Designing a nanobody against a Bacteroidota 1,4-alpha-glucan branching enzyme

Target sequence: METSKQTSNHQQIKQWAEERNGVPTRIKGTGNSTSDGVLRIHFPEHSNADDFEEISWDDFFETFDDKNLNFLYQDEKEDGETSTFHKFVNKD

Starting nanobody, numbered sequentially along the chain: QVQLQESGGGLVQAGGSLRLSCAASGSVSRMVVVDWDRQAPGKQRELVATILGSGNTNYADSVKGRFTISRDNAKNTVYLQMNSLKPEDTAVYYCNAFIRLRSGDAYEYWGQGTQVTVSS

In silico complex, binder last:
Amino acid sequence: METSKQTSNHQQIKQWAEERNGVPTRIKGTGNSTSDGVLRIHFPEHSNADDFEEISWDDFFETFDDKNLNFLYQDEKEDGETSTFHKFVNKD
Amino acid sequence: QVQLQESGGGLVQAGGSLRLSCAASGSVSRMVVVDWDRQAPGKQRELVATILGSGNTNYADSVKGRFTISRDNAKNTVYLQMNSLKPEDTAVYYCNAFIRLRSGDAYEYWGQGTQVTVSS
């Protein structure tokens, strides 16, 4: 019934995030290099940034591609408000 | 190798409490970041709570003050304590976690979900 969208398109992901004031990050302490780690799009309005290291979109997408991820996301919540729900899933 | 399993769901009357568990098994070093999501029939999946490696937590507005996420690193388990339950909390609850393996690598893992039903 309810379905999330998936994409691997970098521009779609970037546009989705920036429309929501999201910034590309990785979670501190999860990587061994600049192109590694656990990716998150961080929304400063919803939580503090202490656990997140902001990285460039180039570094974000390098990791995204290297880990063979898809971006699972929703545009709107049930009430029609903008959604920030997203997950990174393996392509298989 | 590594599996993530939710448990603790069930049927409870409004105003009641449940504690959900999200346990990692296998070659686990630690659970680094854990999200609890939920999805009711016919509804979109929504984030309920997150616990980060620092211990910092974040909650959806709809559950703030009623739900508490916590972690037991010795058991590789994260809990969601749900108090003052309402019928609108009825959903399948899912955990997903970034888990650091003993090899040093970290991957995201997903549970299969546990049903919570809150009757009026």

Every structure and binding outcome here is a prediction from a computed model, and none is a measurement.

The first variant carries Asp35→Gly/Ser54→Gly/Phe98→Leu and shows a large predicted loss of affinity compared with its parent, the starting design. In the parent, Asp35 in CDR1 forms salt bridges with target Arg40 and Lys87, Ser54 in CDR2 hydrogen-bonds to target Asp51, and Phe98 in CDR3 rests on target Val38. Glycine can supply neither polar interaction. The variant has no reliable docking position, however, so the mutations cannot be judged separately.

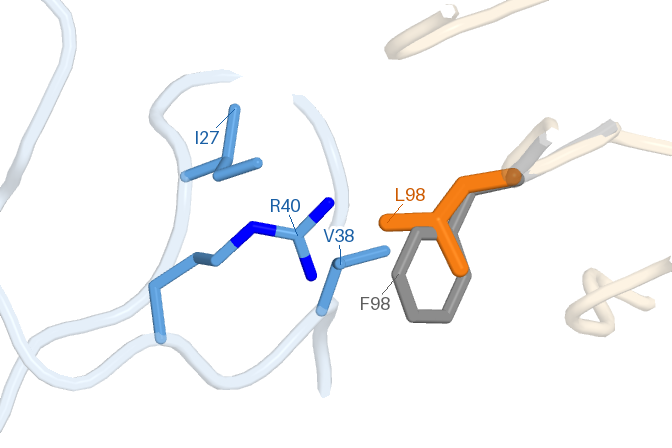
Phe98→Leu, overlaid on the parent's pose near Ile27, Val38 and Arg40, with the old side chain gray, the new one orange and target residues blue. Only one of the repeated predictions is pictured each time, with dashes for its possible hydrogen bonds; the text counts only contacts that most of the models share.

Ala106→Leu/Glu108→Phe, both in CDR3, may make the binder more potent than the parent, according to the prediction. Ala106 has no lasting contact, whereas leucine reaches target Gly37. Glu108 only grazes target Phe88, whereas phenylalanine lies against target Lys87 and Val89, and its backbone hydrogen-bonds to target Asn90. Both mutations plausibly help by burying nonpolar surface. This variant becomes the parent.

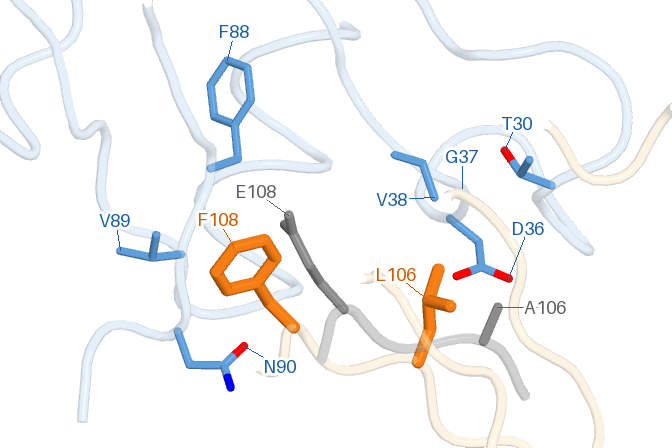
Ala106→Leu/Glu108→Phe with target Gly37, Phe88, Val89 and Asn90.

With Asp35→Tyr/Leu52→Ile/Tyr107→Asn in place, the binder is predicted to fall far short of the parent. In the parent, Leu52 touches target Ile27 and Asp51, and Tyr107 touches target Asn90. The variant cannot be placed with confidence. As before, removing the charge of binder Asp35 is a likely cause.

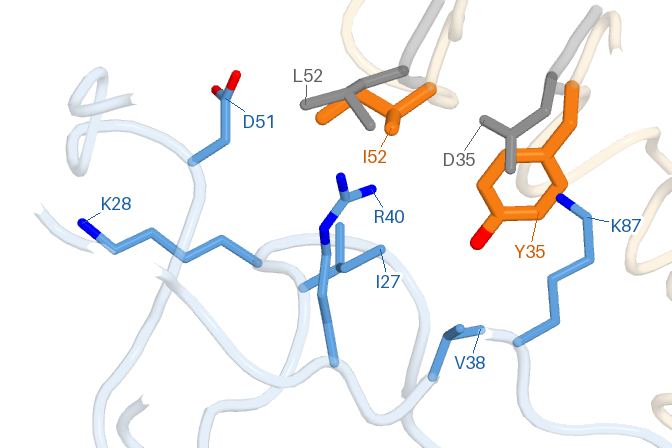
Asp35→Tyr/Leu52→Ile with target Ile27, Arg40, Asp51 and Lys87.

Applied to the parent, Ser54→Tyr/Phe98→Leu/Tyr107→Phe is predicted to be detrimental to binding. Tyr54 trades the hydrogen bond to target Asp51 for one to the backbone of target Gly29, and Phe107 still meets target Asn90. Phe98 now lies against target Val38, Leu69 and Phe88, but leucine hardly reaches this patch. Looser packing may contribute, especially as binder Val33 and Leu106 also lose contacts nearby.

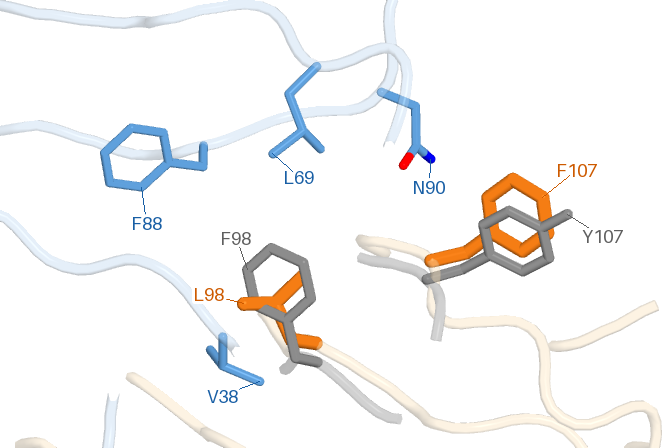
Phe98→Leu/Tyr107→Phe with target Val38, Leu69, Phe88 and Asn90.

Compared with the parent, the binder carrying Phe98→Met/Phe108→Ala shows a loss of predicted affinity. Met98 retains only target Val38. Ala108 keeps the backbone hydrogen bond to target Asn90, which needs no particular side chain, but is too short to cover target Lys87 and Val89.

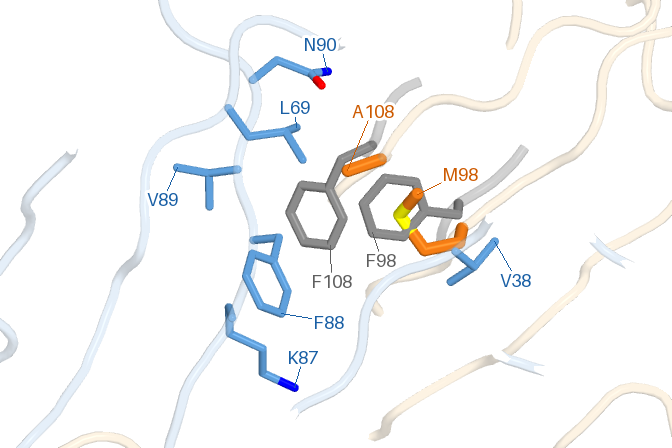
Phe98→Met/Phe108→Ala with target Val38, Leu69, Lys87 and Val89.

Phe98→Thr/Asp105→Arg/Phe108→Glu is expected to render the binder less potent than the parent. Thr98 likewise touches only target Val38, and binder position 105 makes no lasting contact with either charge. Glu108 gives up the packing on target Lys87 and Val89 without gaining a salt bridge, suggesting that this site favors nonpolar bulk despite its lysine.

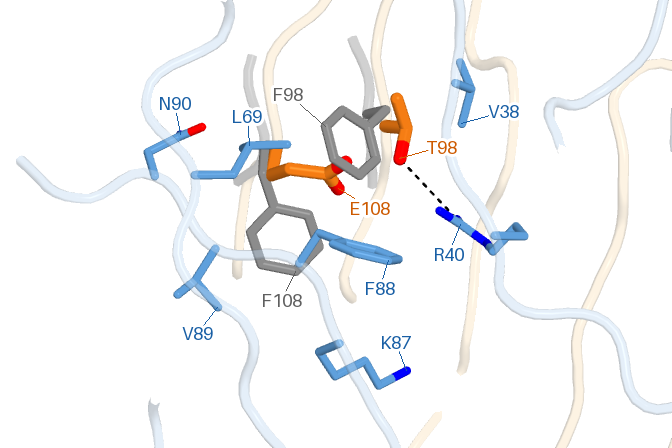
Phe98→Thr/Phe108→Glu with target Val38, Lys87, Phe88 and Val89.

With Asp35→Leu/Thr50→Arg/Phe108→Val in place, the binder is predicted to underperform the parent by a wide margin. No dependable pose emerges. Leucine cannot replace the salt bridges of Asp35, and valine is much smaller than Phe108. Thr50 in CDR2 just brushes target Arg40, so an arginine there could add repulsion.

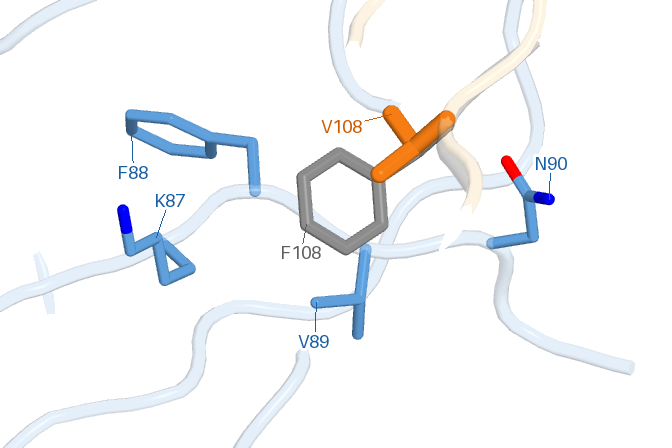
Phe108→Val, overlaid on the parent's pose beside target Lys87, Phe88, Val89 and Asn90.

Ser54→Leu/Phe98→Val/Arg100→His is predicted to be roughly neutral for binding. Leu54 leaves target Asp51 for Lys28, and Val98 holds only target Val38. Arg100 in CDR3 hydrogen-bonds to the backbone of target Thr30 and pairs with target Asp36, but sits near the like-charged target Lys67. Histidine keeps the Thr30 bond, drops both charge interactions and hydrogen-bonds to target Asn32. Gains and losses may cancel, and the parent is retained.

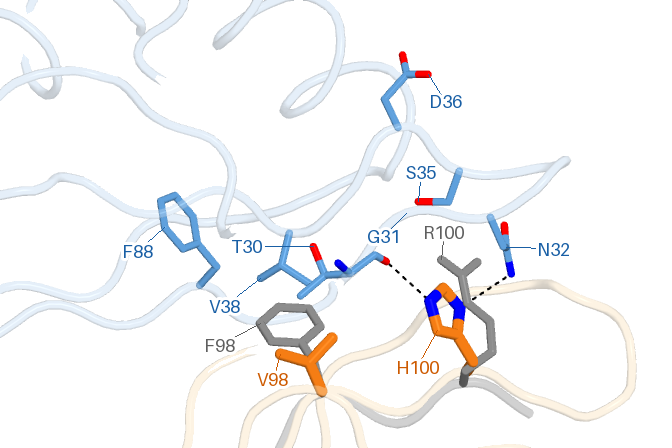
Phe98→Val/Arg100→His with target Thr30, Asn32, Asp36 and Val38.

The binder carrying Leu52→Met/Asn58→Leu/Ile99→Val shows a predicted gain in affinity over the parent. Flexible Met52 keeps target Ile27 and Asp51 and adds Phe52. Asn58 only skims target Ser47, whereas Leu58 also settles on target Phe52. Binder position 99 has no lasting contact in either form, so covering that aromatic ring from CDR2 is the likeliest explanation. All three mutations pass into the new parent.

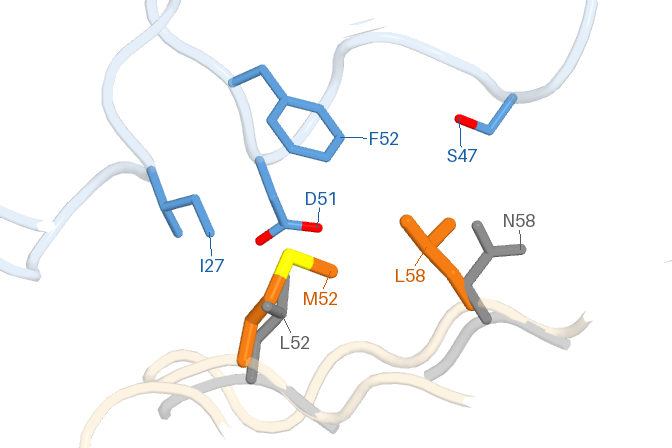
Leu52→Met/Asn58→Leu with target Ile27, Ser47, Asp51 and Phe52.

Val32→Gln/Tyr107→Met/Phe108→Leu is predicted to render the binder less potent than the parent. Gln32 in CDR1 stays on target Thr30, while Met107 loses the faint contact with target Asn90. Leu108 keeps target Val89 and adds Leu69 and Phe88, but binder Leu58 slips off target Phe52 and binder Phe98 off target Leu69. New contacts in one place may be paid for in another.

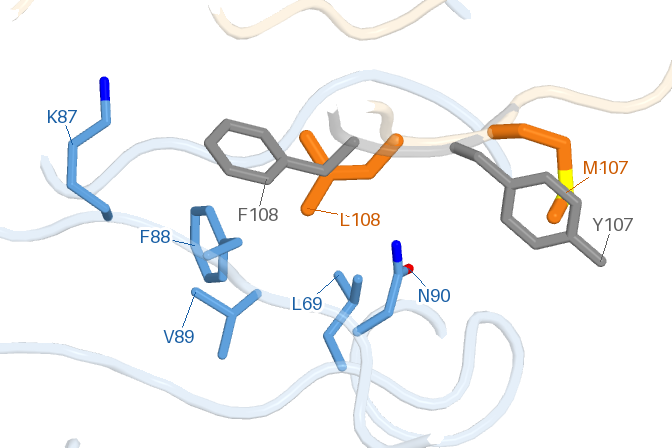
Tyr107→Met/Phe108→Leu with target Leu69, Phe88, Val89 and Asn90.

With Val32→Leu/Phe98→Asn/Tyr107→Leu in place, the binder is expected to outperform the parent. The longer Leu32 spans target Thr30 and Val38, and Leu107 rests on target Asn90, which tyrosine only grazes in the parent. Asn98 gives up target Leu69 and Phe88 but keeps Val38 and hydrogen-bonds to Arg40. An aromatic ring is thus dispensable at 98, perhaps because the polar bond and neighboring packing compensate. This variant becomes the parent.

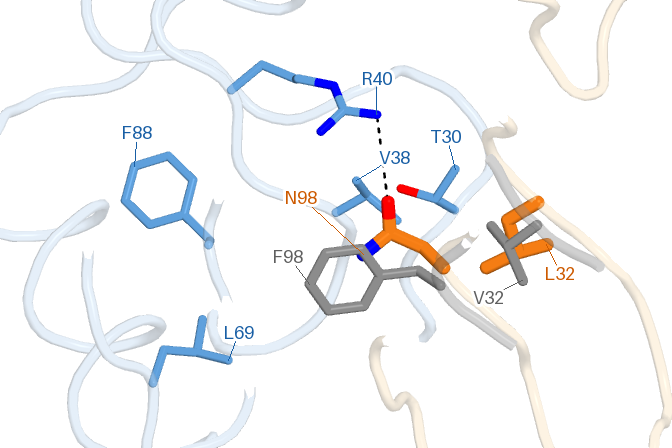
Val32→Leu/Phe98→Asn with target Thr30, Val38, Arg40 and Phe88.

Asn56→Arg/Asn98→Tyr/Leu106→Met is predicted to be strongly detrimental to binding. Arg56 in CDR2 replaces a hydrogen bond to target Asp51 with salt bridges to Asp50 and Asp51. Tyr98 loses the bond to target Arg40 but packs against target Phe88 and bonds to its backbone. Met106 covers target Gly37 and Val38 just as leucine does. These contacts look favorable and do not explain so large a drop.

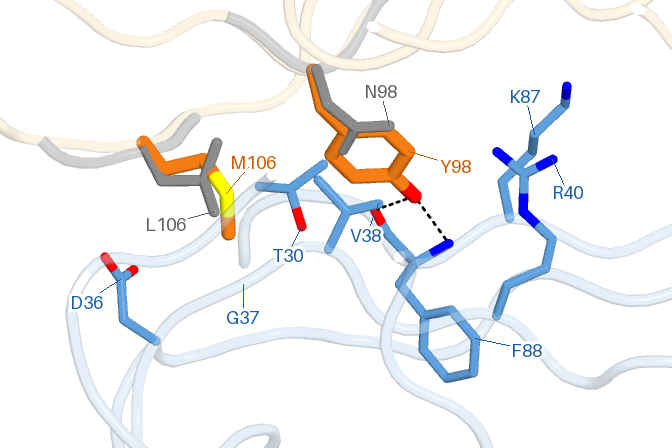
Asn98→Tyr/Leu106→Met with target Gly37, Val38, Arg40 and Phe88.

Compared with the parent, the binder carrying Leu32→Val/Val33→His/Arg100→Lys shows a steep loss of predicted affinity. Both CDR1 positions let go of target Val38. His33 hydrogen-bonds to target Arg40, while binder Asn98 loses its own bond to it. Lys100 holds neither target Thr30 nor Asp36, so positive charge alone seems no substitute for arginine's hydrogen-bonding geometry.

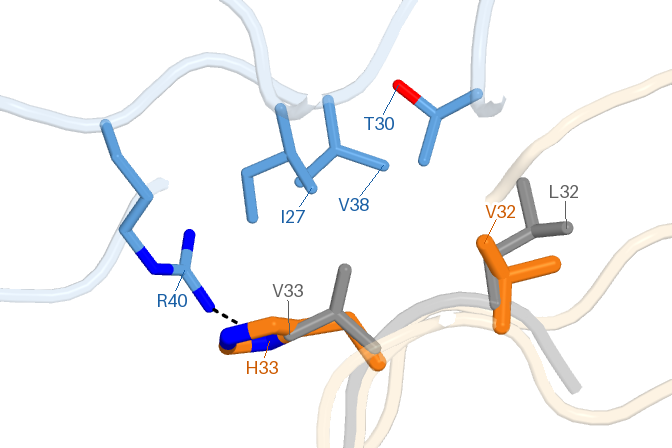
Leu32→Val/Val33→His with target Ile27, Thr30, Val38 and Arg40.

Asn56→Lys/Leu58→Asp/Phe108→Ile is expected to leave the binder less potent than the parent. Lys56 swaps the hydrogen bond to target Asp51 for a salt bridge to Asp50, but Asp58 abandons target Phe52. Ile108 shifts from target Lys87 and Val89 to Phe88. The new charge pair apparently cannot offset the disturbed packing.

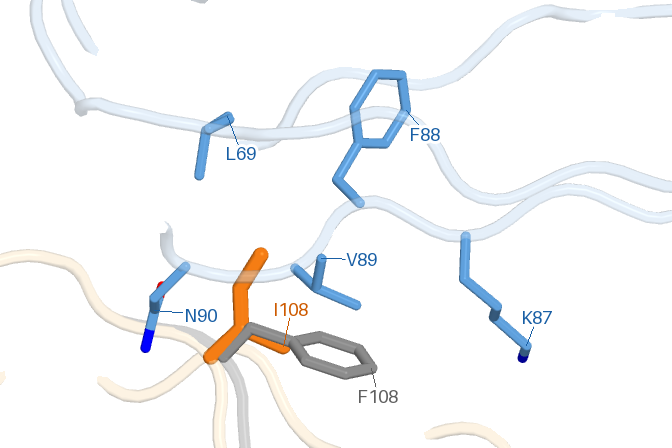
Phe108→Ile with target Lys87, Phe88, Val89 and Asn90.

With Leu32→His/Asp35→Glu/Arg100→Pro in place, the binder is predicted to underperform the parent. Glu35 preserves the salt bridges to target Arg40 and Lys87, and the binder still docks, supporting the need for an acid here. The loss may instead come from His32, which misses target Val38, and Pro100, which cannot bond to target Thr30 or Asp36.

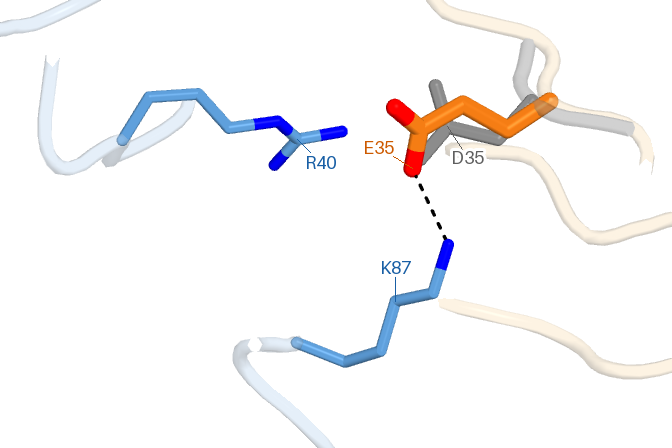
Asp35→Glu with target Arg40 and Lys87.

Applied to the parent, Asn96→Lys/Phe108→Leu is predicted to be highly detrimental. Asn96 in CDR3 hydrogen-bonds to target Lys87. Lysine loses that bond and brings a positive charge close to target Arg40, so repulsion is a reasonable suspect. Leu108 meanwhile keeps target Val89 but exchanges Lys87 for Phe88.

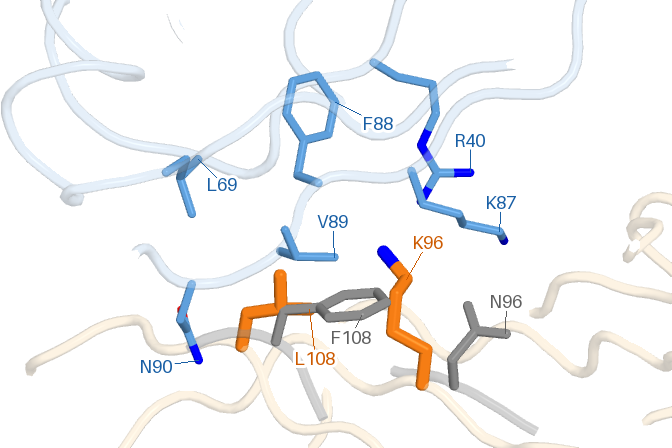
Asn96→Lys/Phe108→Leu with target Arg40, Lys87, Phe88 and Val89.

The binder carrying Val33→Trp/Met52→Asn/Phe108→Asn shows a large predicted loss of affinity relative to the parent. Trp33 keeps target Ile27 and reaches Arg40 and Phe52, but leaves Val38 and may crowd its neighbors. Asn52 loses target Ile27 and Phe52, and Asn108 retains only the backbone bond to target Asn90. Small polar side chains seem poorly suited to either nonpolar site.

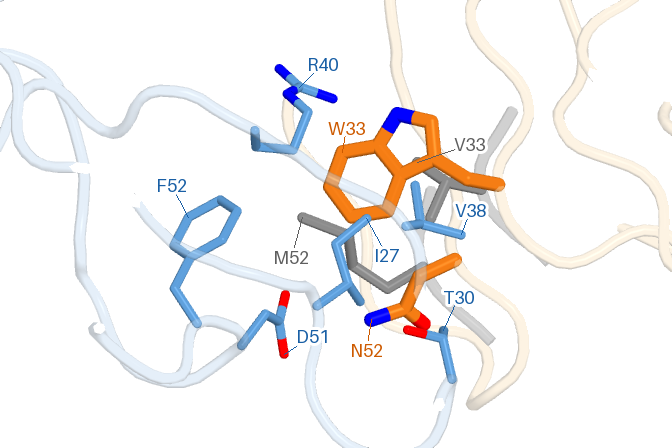
Val33→Trp/Met52→Asn with target Ile27, Val38, Arg40 and Phe52.

The best design overall is therefore the standing parent, carrying Val32→Leu/Leu52→Met/Asn58→Leu/Phe98→Asn/Ile99→Val/Ala106→Leu/Tyr107→Leu/Glu108→Phe. It has a confidently modeled interface and is predicted to bind far better than the starting nanobody.

Final sequence: QVQLQESGGGLVQAGGSLRLSCAASGSVSRMLVVDWDRQAPGKQRELVATIMGSGNTLYADSVKGRFTISRDNAKNTVYLQMNSLKPEDTAVYYCNANVRLRSGDLLFYWGQGTQVTVSS

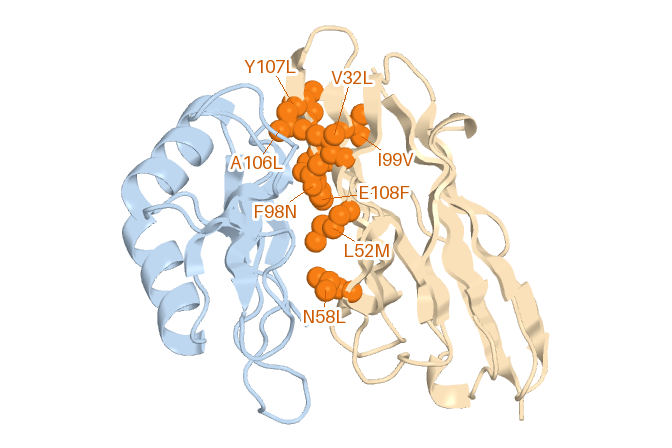
The final complex, with the target pale blue, the binder pale orange and side chains that differ from the start as orange spheres.

The predictions favor a polar center with nonpolar packing around it, although the mutations come in groups and individual roles remain inferences. Target Arg40 and Lys87 call for an acid at binder position 35, supported by Asp37 and the neutral hydrogen-bonding partners Asn96 and Asn98. Around them, binder Leu32, Val33 and Leu106 cover target Val38, binder Met52 and Leu58 cover target Phe52, and binder Phe108 and Trp110 cover target Lys87 and Val89.

At the edges, the favored design keeps Ser54 and Asn56 bonded to target Asp51, Leu107 on target Asn90, and Arg100 at the target's Thr30 loop, where histidine may also serve. Framework residues 43 to 45 lie along target Gln74 to Glu78, but are never varied.

The predictions argue against removing the acid at binder position 35, placing positive charge near target Arg40, putting polar side chains at 52 or 58, enlarging Val33 or replacing Phe108. Variants with a basic residue at 56 also fare worse despite their new salt bridges, so an added contact is best judged alongside what the rest of the interface gives up.